Student: The surface this nanobody covers is a patch of loops and neighbouring strands on a lipocalin-like domain-containing protein from Thermoflexibacter ruber.

The target sequence is: MKRLLTCTIFILFAFYTVSCTNQQVAITIASILSQGSGTWKVSYAKFGDEEAPAGMYDGFLIVFKSNGSYSVTNPKGSAVAPTTQPTGTWKEGTRNTVIFDGTVTVREVSGTLRSNKVIFEWEVSIPGKVTTTYRIELVKV

The starting nanobody, numbered sequentially rather than by an antibody scheme, is: DVQLVESGGGLVQPGGSLRLSCAASESIIFDGFIAWYRQGPGEQRELVAVIPLRRDTWYADSVKGRFTISRDNAKNMVYLLMSNLRPEDTAVYYCNRRRKSPWGQGTQVTVSS

Modelled complex:
Amino acid sequence: MKRLLTCTIFILFAFYTVSCTNQQVAITIASILSQGSGTWKVSYAKFGDEEAPAGMYDGFLIVFKSNGSYSVTNPKGSAVAPTTQPTGTWKEGTRNTVIFDGTVTVREVSGTLRSNKVIFEWEVSIPGKVTTTYRIELVKV
Amino acid sequence: DVQLVESGGGLVQPGGSLRLSCAASESIIFDGFIAWYRQGPGEQRELVAVIPLRRDTWYADSVKGRFTISRDNAKNMVYLLMSNLRPEDTAVYYCNRRRKSPWGQGTQVTVSS
């Protein structure tokens, strides 16, 4: 929990007082994702019980900007992430979720969030196939 | 872990075709992806094609439209059909079935006039 110190100066009857409040700022998944450069790489990906082969996400980077946009570098062109475009939008949803492009909702895996690591899971449905849970692990660059 | 054996490499002229084969040394059922990798002279090993159980096949951009990965479950074999081969496809080709499985000897593909 990071604390913010806010100070306000009041001038009263030829004297002034300095009033400081100590405000605790809750750590959110949005603040973690966009902190600093906001740049993350894929360290692990899984599609149901099937791991992504080595090399499938080499060079993948995603940048989360605090203005709610993202950008992706994906030299392998792999479909390991919930993003639908090289650039798009993201926002924090309810119950520890993140919404990509207004269309893909991923859930943060409970108890695993770190300042430099996040784990997302979401369901992918392909017509005529069993719905499969995708998992991606991101680490901060 | 069961080692996979690659075969079918050889010398071929540009524009030619080869079919590589990937077999297990024992009777096992492939219960996950099979992936082909290649390593050219002085290069790092790179992923070329993947045939997963539950997803569509995947190909590196450099080989899309020219290479086809396929599975024959009756023979417990995976194949890489390489068409319209180019000199830059020259490499030792490996198949692998898990992220941490040991690499086999590979099979050499040489594309030269």

Tutor: Every structure and outcome we discuss is a computed prediction, untested by experiment. Each variant is compared with the incumbent, the best design so far.

Student: What do F33N in CDR1 and R54P in CDR2 do?

Tutor: Predicted affinity is far lower. Binder Phe33 originally rests against target Glu50, Glu51 and Pro53, while Arg54 forms a salt bridge with target Asp49. Losing the ring or the charge could matter, but the variant has no reliable pose to examine.

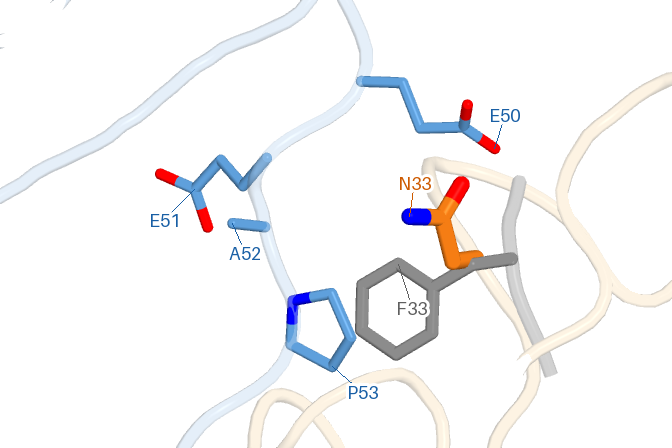
F33N is overlaid on the earlier pose near target Glu50 to Pro53, with the old side chain gray, the new orange and target residues blue. Each close-up shows one of several predicted models, with close polar atoms joined by dashes; only those that persist from model to model count as bonds in the text.

Student: And A35W in CDR1 with R99Y in CDR3?

Tutor: This variant is predicted to bind much more weakly. Binder Ala35 grazes target Pro53, and Arg99 hydrogen-bonds to the target's Tyr57 and Ala52 backbone. The new contacts are uncertain, though two bulky rings may crowd this loop.

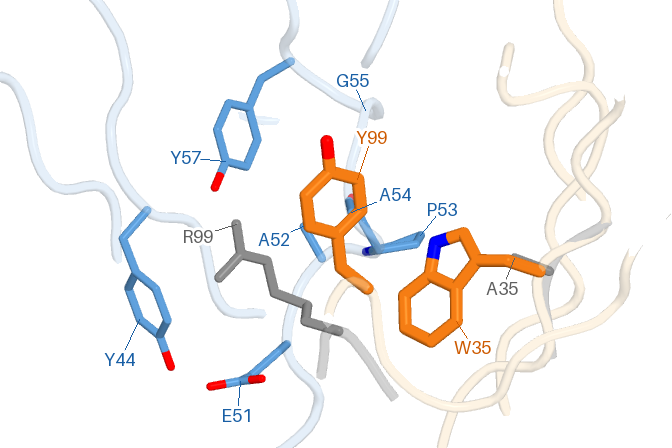
R99Y and A35W are overlaid on the earlier pose near target Ala52, Pro53 and Tyr57.

Student: How about F33P, R54E and R55H?

Tutor: Predicted affinity falls steeply. In CDR2, Arg55 lies against target Phe47 and hydrogen-bonds to Tyr134 and the Ala79 backbone. Histidine may not reach them, and Glu54 could repel target Asp49, but no dependable pose confirms either idea.

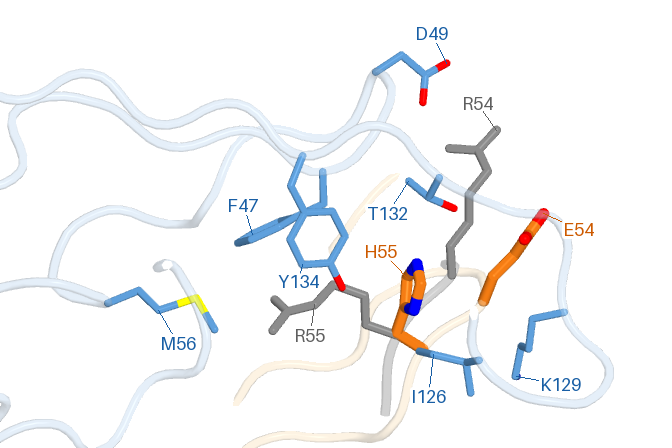
R55H and R54E are overlaid on the earlier pose near target Phe47, Asp49 and Tyr134.

Student: What about L53F in CDR2 with R99K?

Tutor: Much weaker binding is predicted. Binder Leu53 makes a backbone hydrogen bond to target Glu50. Lysine keeps the charge of Arg99 but lacks its branched hydrogen-bonding tip. With the pose unresolved, neither substitution can be singled out.

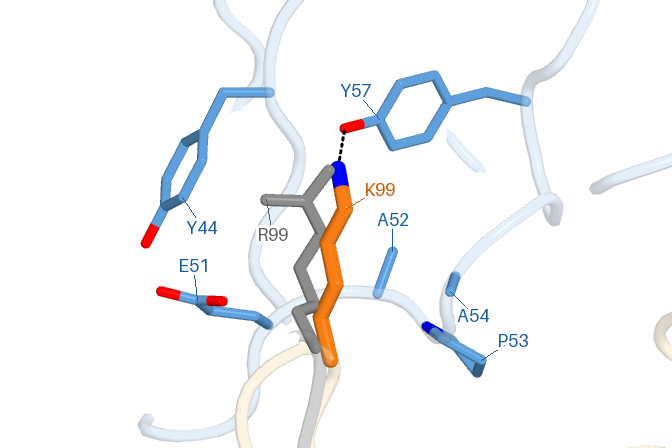
R99K is shown near target Glu51, Ala52 and Tyr57.

Student: And G32V in CDR1, with F33P and R55W?

Tutor: Predicted affinity is again far lower, with no clear placement. Binder Gly32 only brushes target Glu50. Valine and proline restrict the backbone and might distort CDR1, while tryptophan may not reproduce the hydrogen bonds of Arg55.

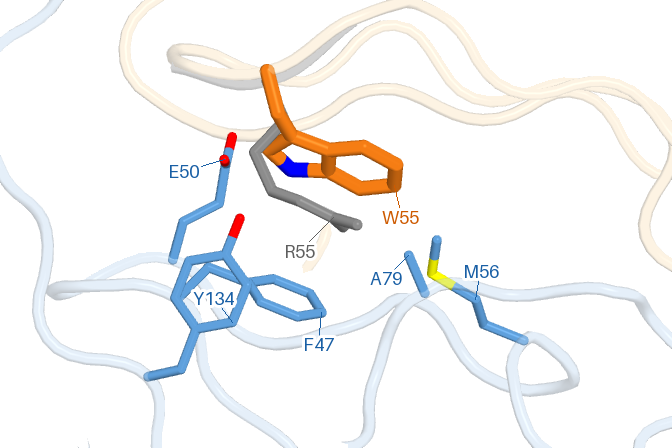
R55W is overlaid on the earlier pose near target Phe47, Ala79 and Tyr134.

Student: What happens with F33S and, in CDR2, W58T?

Tutor: The pair is predicted to bind far more weakly, so the start remains the incumbent. Binder Trp58 covers target Met56 and Lys76. No trustworthy pose emerges, but replacing two aromatics with small polar residues probably sacrifices buried surface.

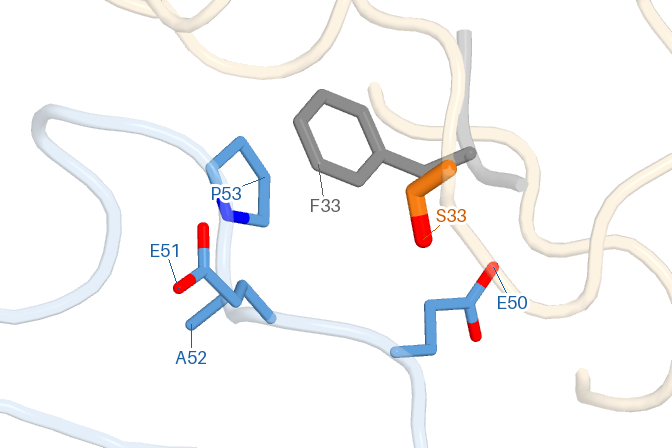
F33S is overlaid on the earlier pose near target Glu50 to Pro53.

Student: What about F33W, with P52L and R54A in CDR2?

Tutor: Predicted affinity is higher, and all three carry forward. The pose shifts: Trp33 lies against target Ala52 and Pro53 and hydrogen-bonds to the Glu51 backbone. Where binder Pro52 hardly met target Glu50, Leu52 reaches Phe47, Val80 and Tyr134, a hydrophobic cluster that suits leucine. These gains may outweigh losing the Arg54 salt bridge and the contact between binder Arg55 and target Phe47.

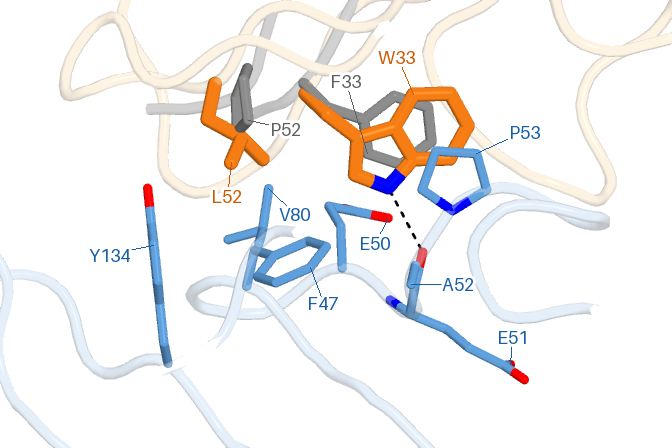
F33W and P52L are shown near target Phe47, Pro53 and Tyr134, with the old binder overlaid on the new pose.

Student: And D31P in CDR1, with T57A and W58T in CDR2?

Tutor: That is predicted to bind more weakly, so the incumbent stays. Pro31 loses aspartate's contact with target Gly48, and binder position 57 remains peripheral. Thr58 keeps tryptophan's neighbours but loses its hydrogen bonds to the target's Met56 and Ser78 backbones, which may contribute.

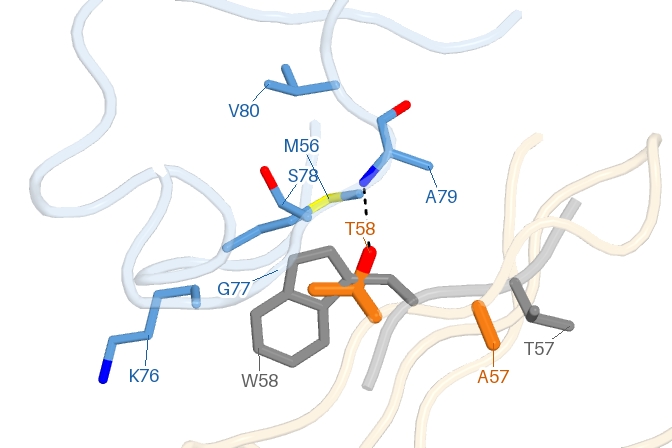
W58T and T57A are shown near target Met56, Lys76 and Ser78.

Student: How do I34V in CDR1 and L53A fare?

Tutor: Tighter binding is predicted, making this the incumbent. Binder position 34 has no stable target contact before or after, and Ala53 meets target Ile126 as leucine did. Binder Ala35 settles against target Pro53, but the contacts hardly explain the gain.

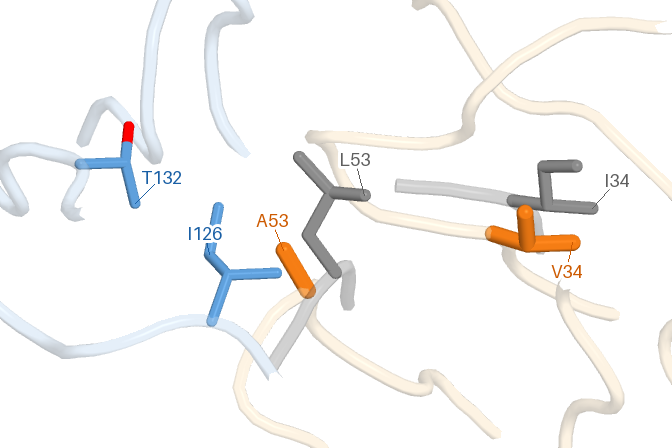
L53A and I34V are shown with target Ile126 and Thr132.

Student: What about D31R, with D56E in CDR2?

Tutor: Predicted affinity rises, and both are kept. Either residue at binder position 31 only skims target Ile126. Asp56 scarcely reached target Tyr134, whereas Glu56 leans on it and forms a hydrogen bond. The extra methylene plausibly supplies the reach.

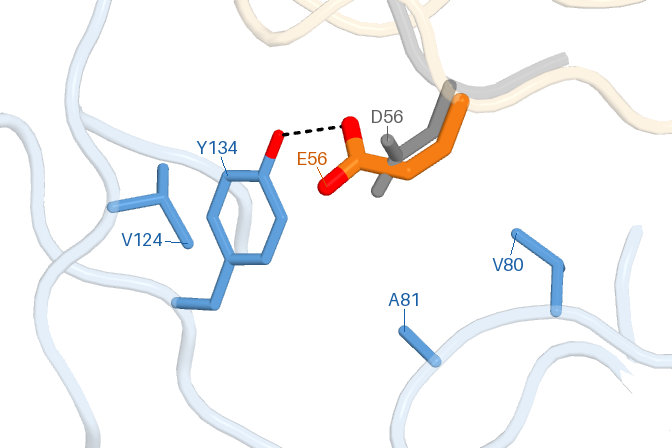
D56E is shown near target Val80 and Tyr134.

Student: And F30L and R31L in CDR1, with A53F?

Tutor: This variant is predicted to bind more tightly and becomes the incumbent. Where alanine made only glancing contacts, Phe53 spreads across the target's strands, touching Val124 to Ile126, Val130 to Thr132, and Tyr134, with a backbone hydrogen bond to that tyrosine. A broad nonpolar ring seems suited to this patch. Leu30 just reaches target Val130, Leu31 makes no lasting contact, and binder Arg97 gains a salt bridge to target Glu50.

Phe53 also appeared in a variant with far lower predicted affinity, alongside R99K and before the pose shifted, so its value probably depends on context.

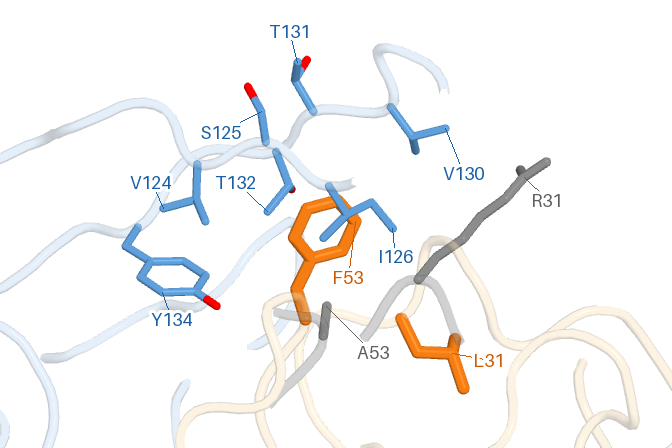
A53F and R31L are shown with target Val124, Ile126, Val130 and Tyr134.

Student: What do F53Y and, in CDR3, R98Q do?

Tutor: They lower predicted affinity sharply, leaving no credible pose. Tyrosine adds a hydroxyl that may be costly to bury where Phe53 sits, and glutamine removes the charge pairing Arg98 with target Glu50. Either could be responsible.

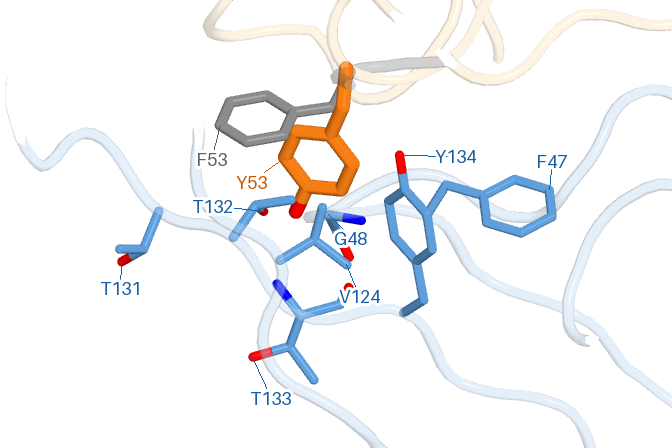
F53Y is overlaid on the earlier pose near target Val124, Thr132 and Tyr134.

Student: How about A35V, with L52F and Y59E in CDR2?

Tutor: Binding is predicted to be much weaker. Leu52 fits against target Phe47 and Tyr134, where phenylalanine may be too large. Valine adds bulk near target Pro53, and glutamate might disturb the backbone pairing of binder Tyr59 with target Ser78. The new geometry is uncertain.

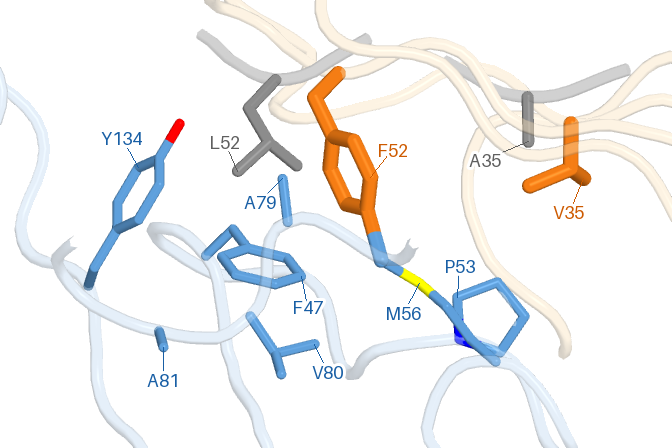
L52F and A35V are shown near target Phe47, Pro53 and Tyr134.

Student: And L30M, R98K and R99K?

Tutor: Predicted affinity is essentially unchanged, so the incumbent stands. Met30 makes fuller contact with target Val130. Lys98 still touches target Glu50 but loses the salt bridge, while Lys99 keeps the bridge to target Glu51 but loses the hydrogen bond to Ala52. Lysines seem tolerable here, although methionine could be masking a cost.

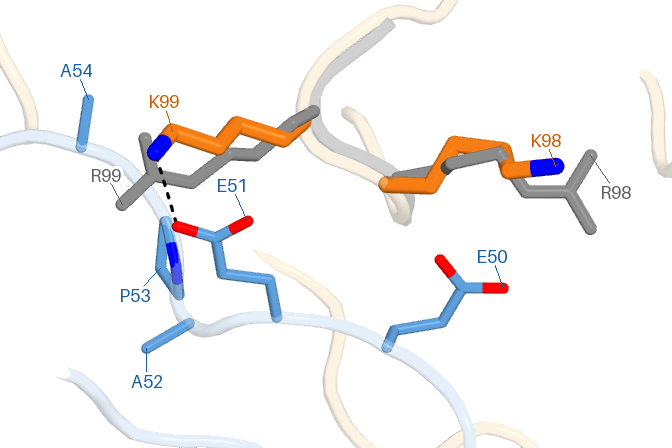
R99K and R98K are shown near target Glu50, Glu51 and Ala52.

Student: What about L52F, E56I and R98K?

Tutor: Predicted affinity is far lower, and the pose is unclear. Isoleucine cannot make the hydrogen bond from the Glu56 side chain to target Tyr134. Both variants containing L52F fare badly, which suggests crowding, though neither isolates it.

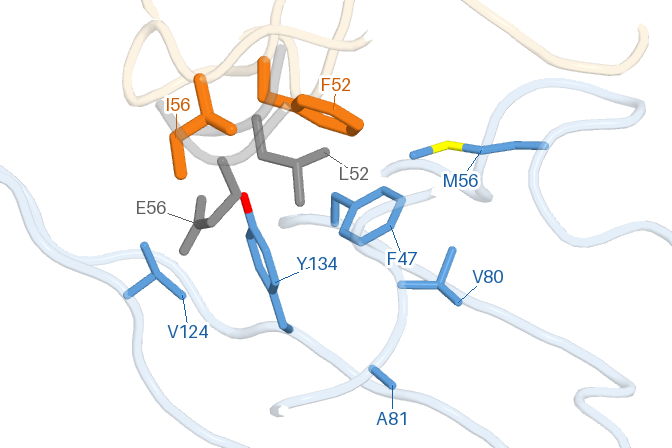
L52F and E56I are shown near target Phe47, Val80 and Tyr134.

Student: Which design is best overall?

Tutor: The incumbent carrying F30L, D31L, F33W, I34V, P52L, L53F, R54A and D56E. It is predicted to bind far more tightly than the start, with a confidently modelled interface.

Its sequence is: DVQLVESGGGLVQPGGSLRLSCAASESIILLGWVAWYRQGPGEQRELVAVILFARETWYADSVKGRFTISRDNAKNMVYLLMSNLRPEDTAVYYCNRRRKSPWGQGTQVTVSS

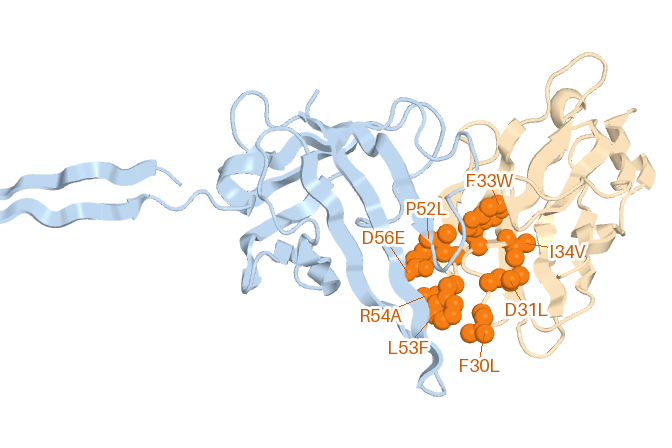
The final complex shows the target in pale blue and the binder in pale orange, with substituted side chains as orange spheres.

Student: So what does this target want from a binder?

Tutor: The predictions favor a hydrophobic centre: binder Trp33 over target Ala52 and Pro53, Leu52 against Phe47 and Tyr134, and Phe53 across the strands around Ile126. Beside it, they favor Glu56 hydrogen-bonding to target Tyr134, Trp58 bonding to the target's Met56 and Ser78 backbones, and positive side chains at binder positions 97 to 99 facing target Glu50 and Glu51.

They disfavor variants with small polar residues or proline at binder position 33, extra bulk at 35, phenylalanine at 52, tyrosine at 53, isoleucine at 56, threonine at 58, or lost charge at 98 or 99. Because the substitutions always come in groups, each of these preferences remains an inference.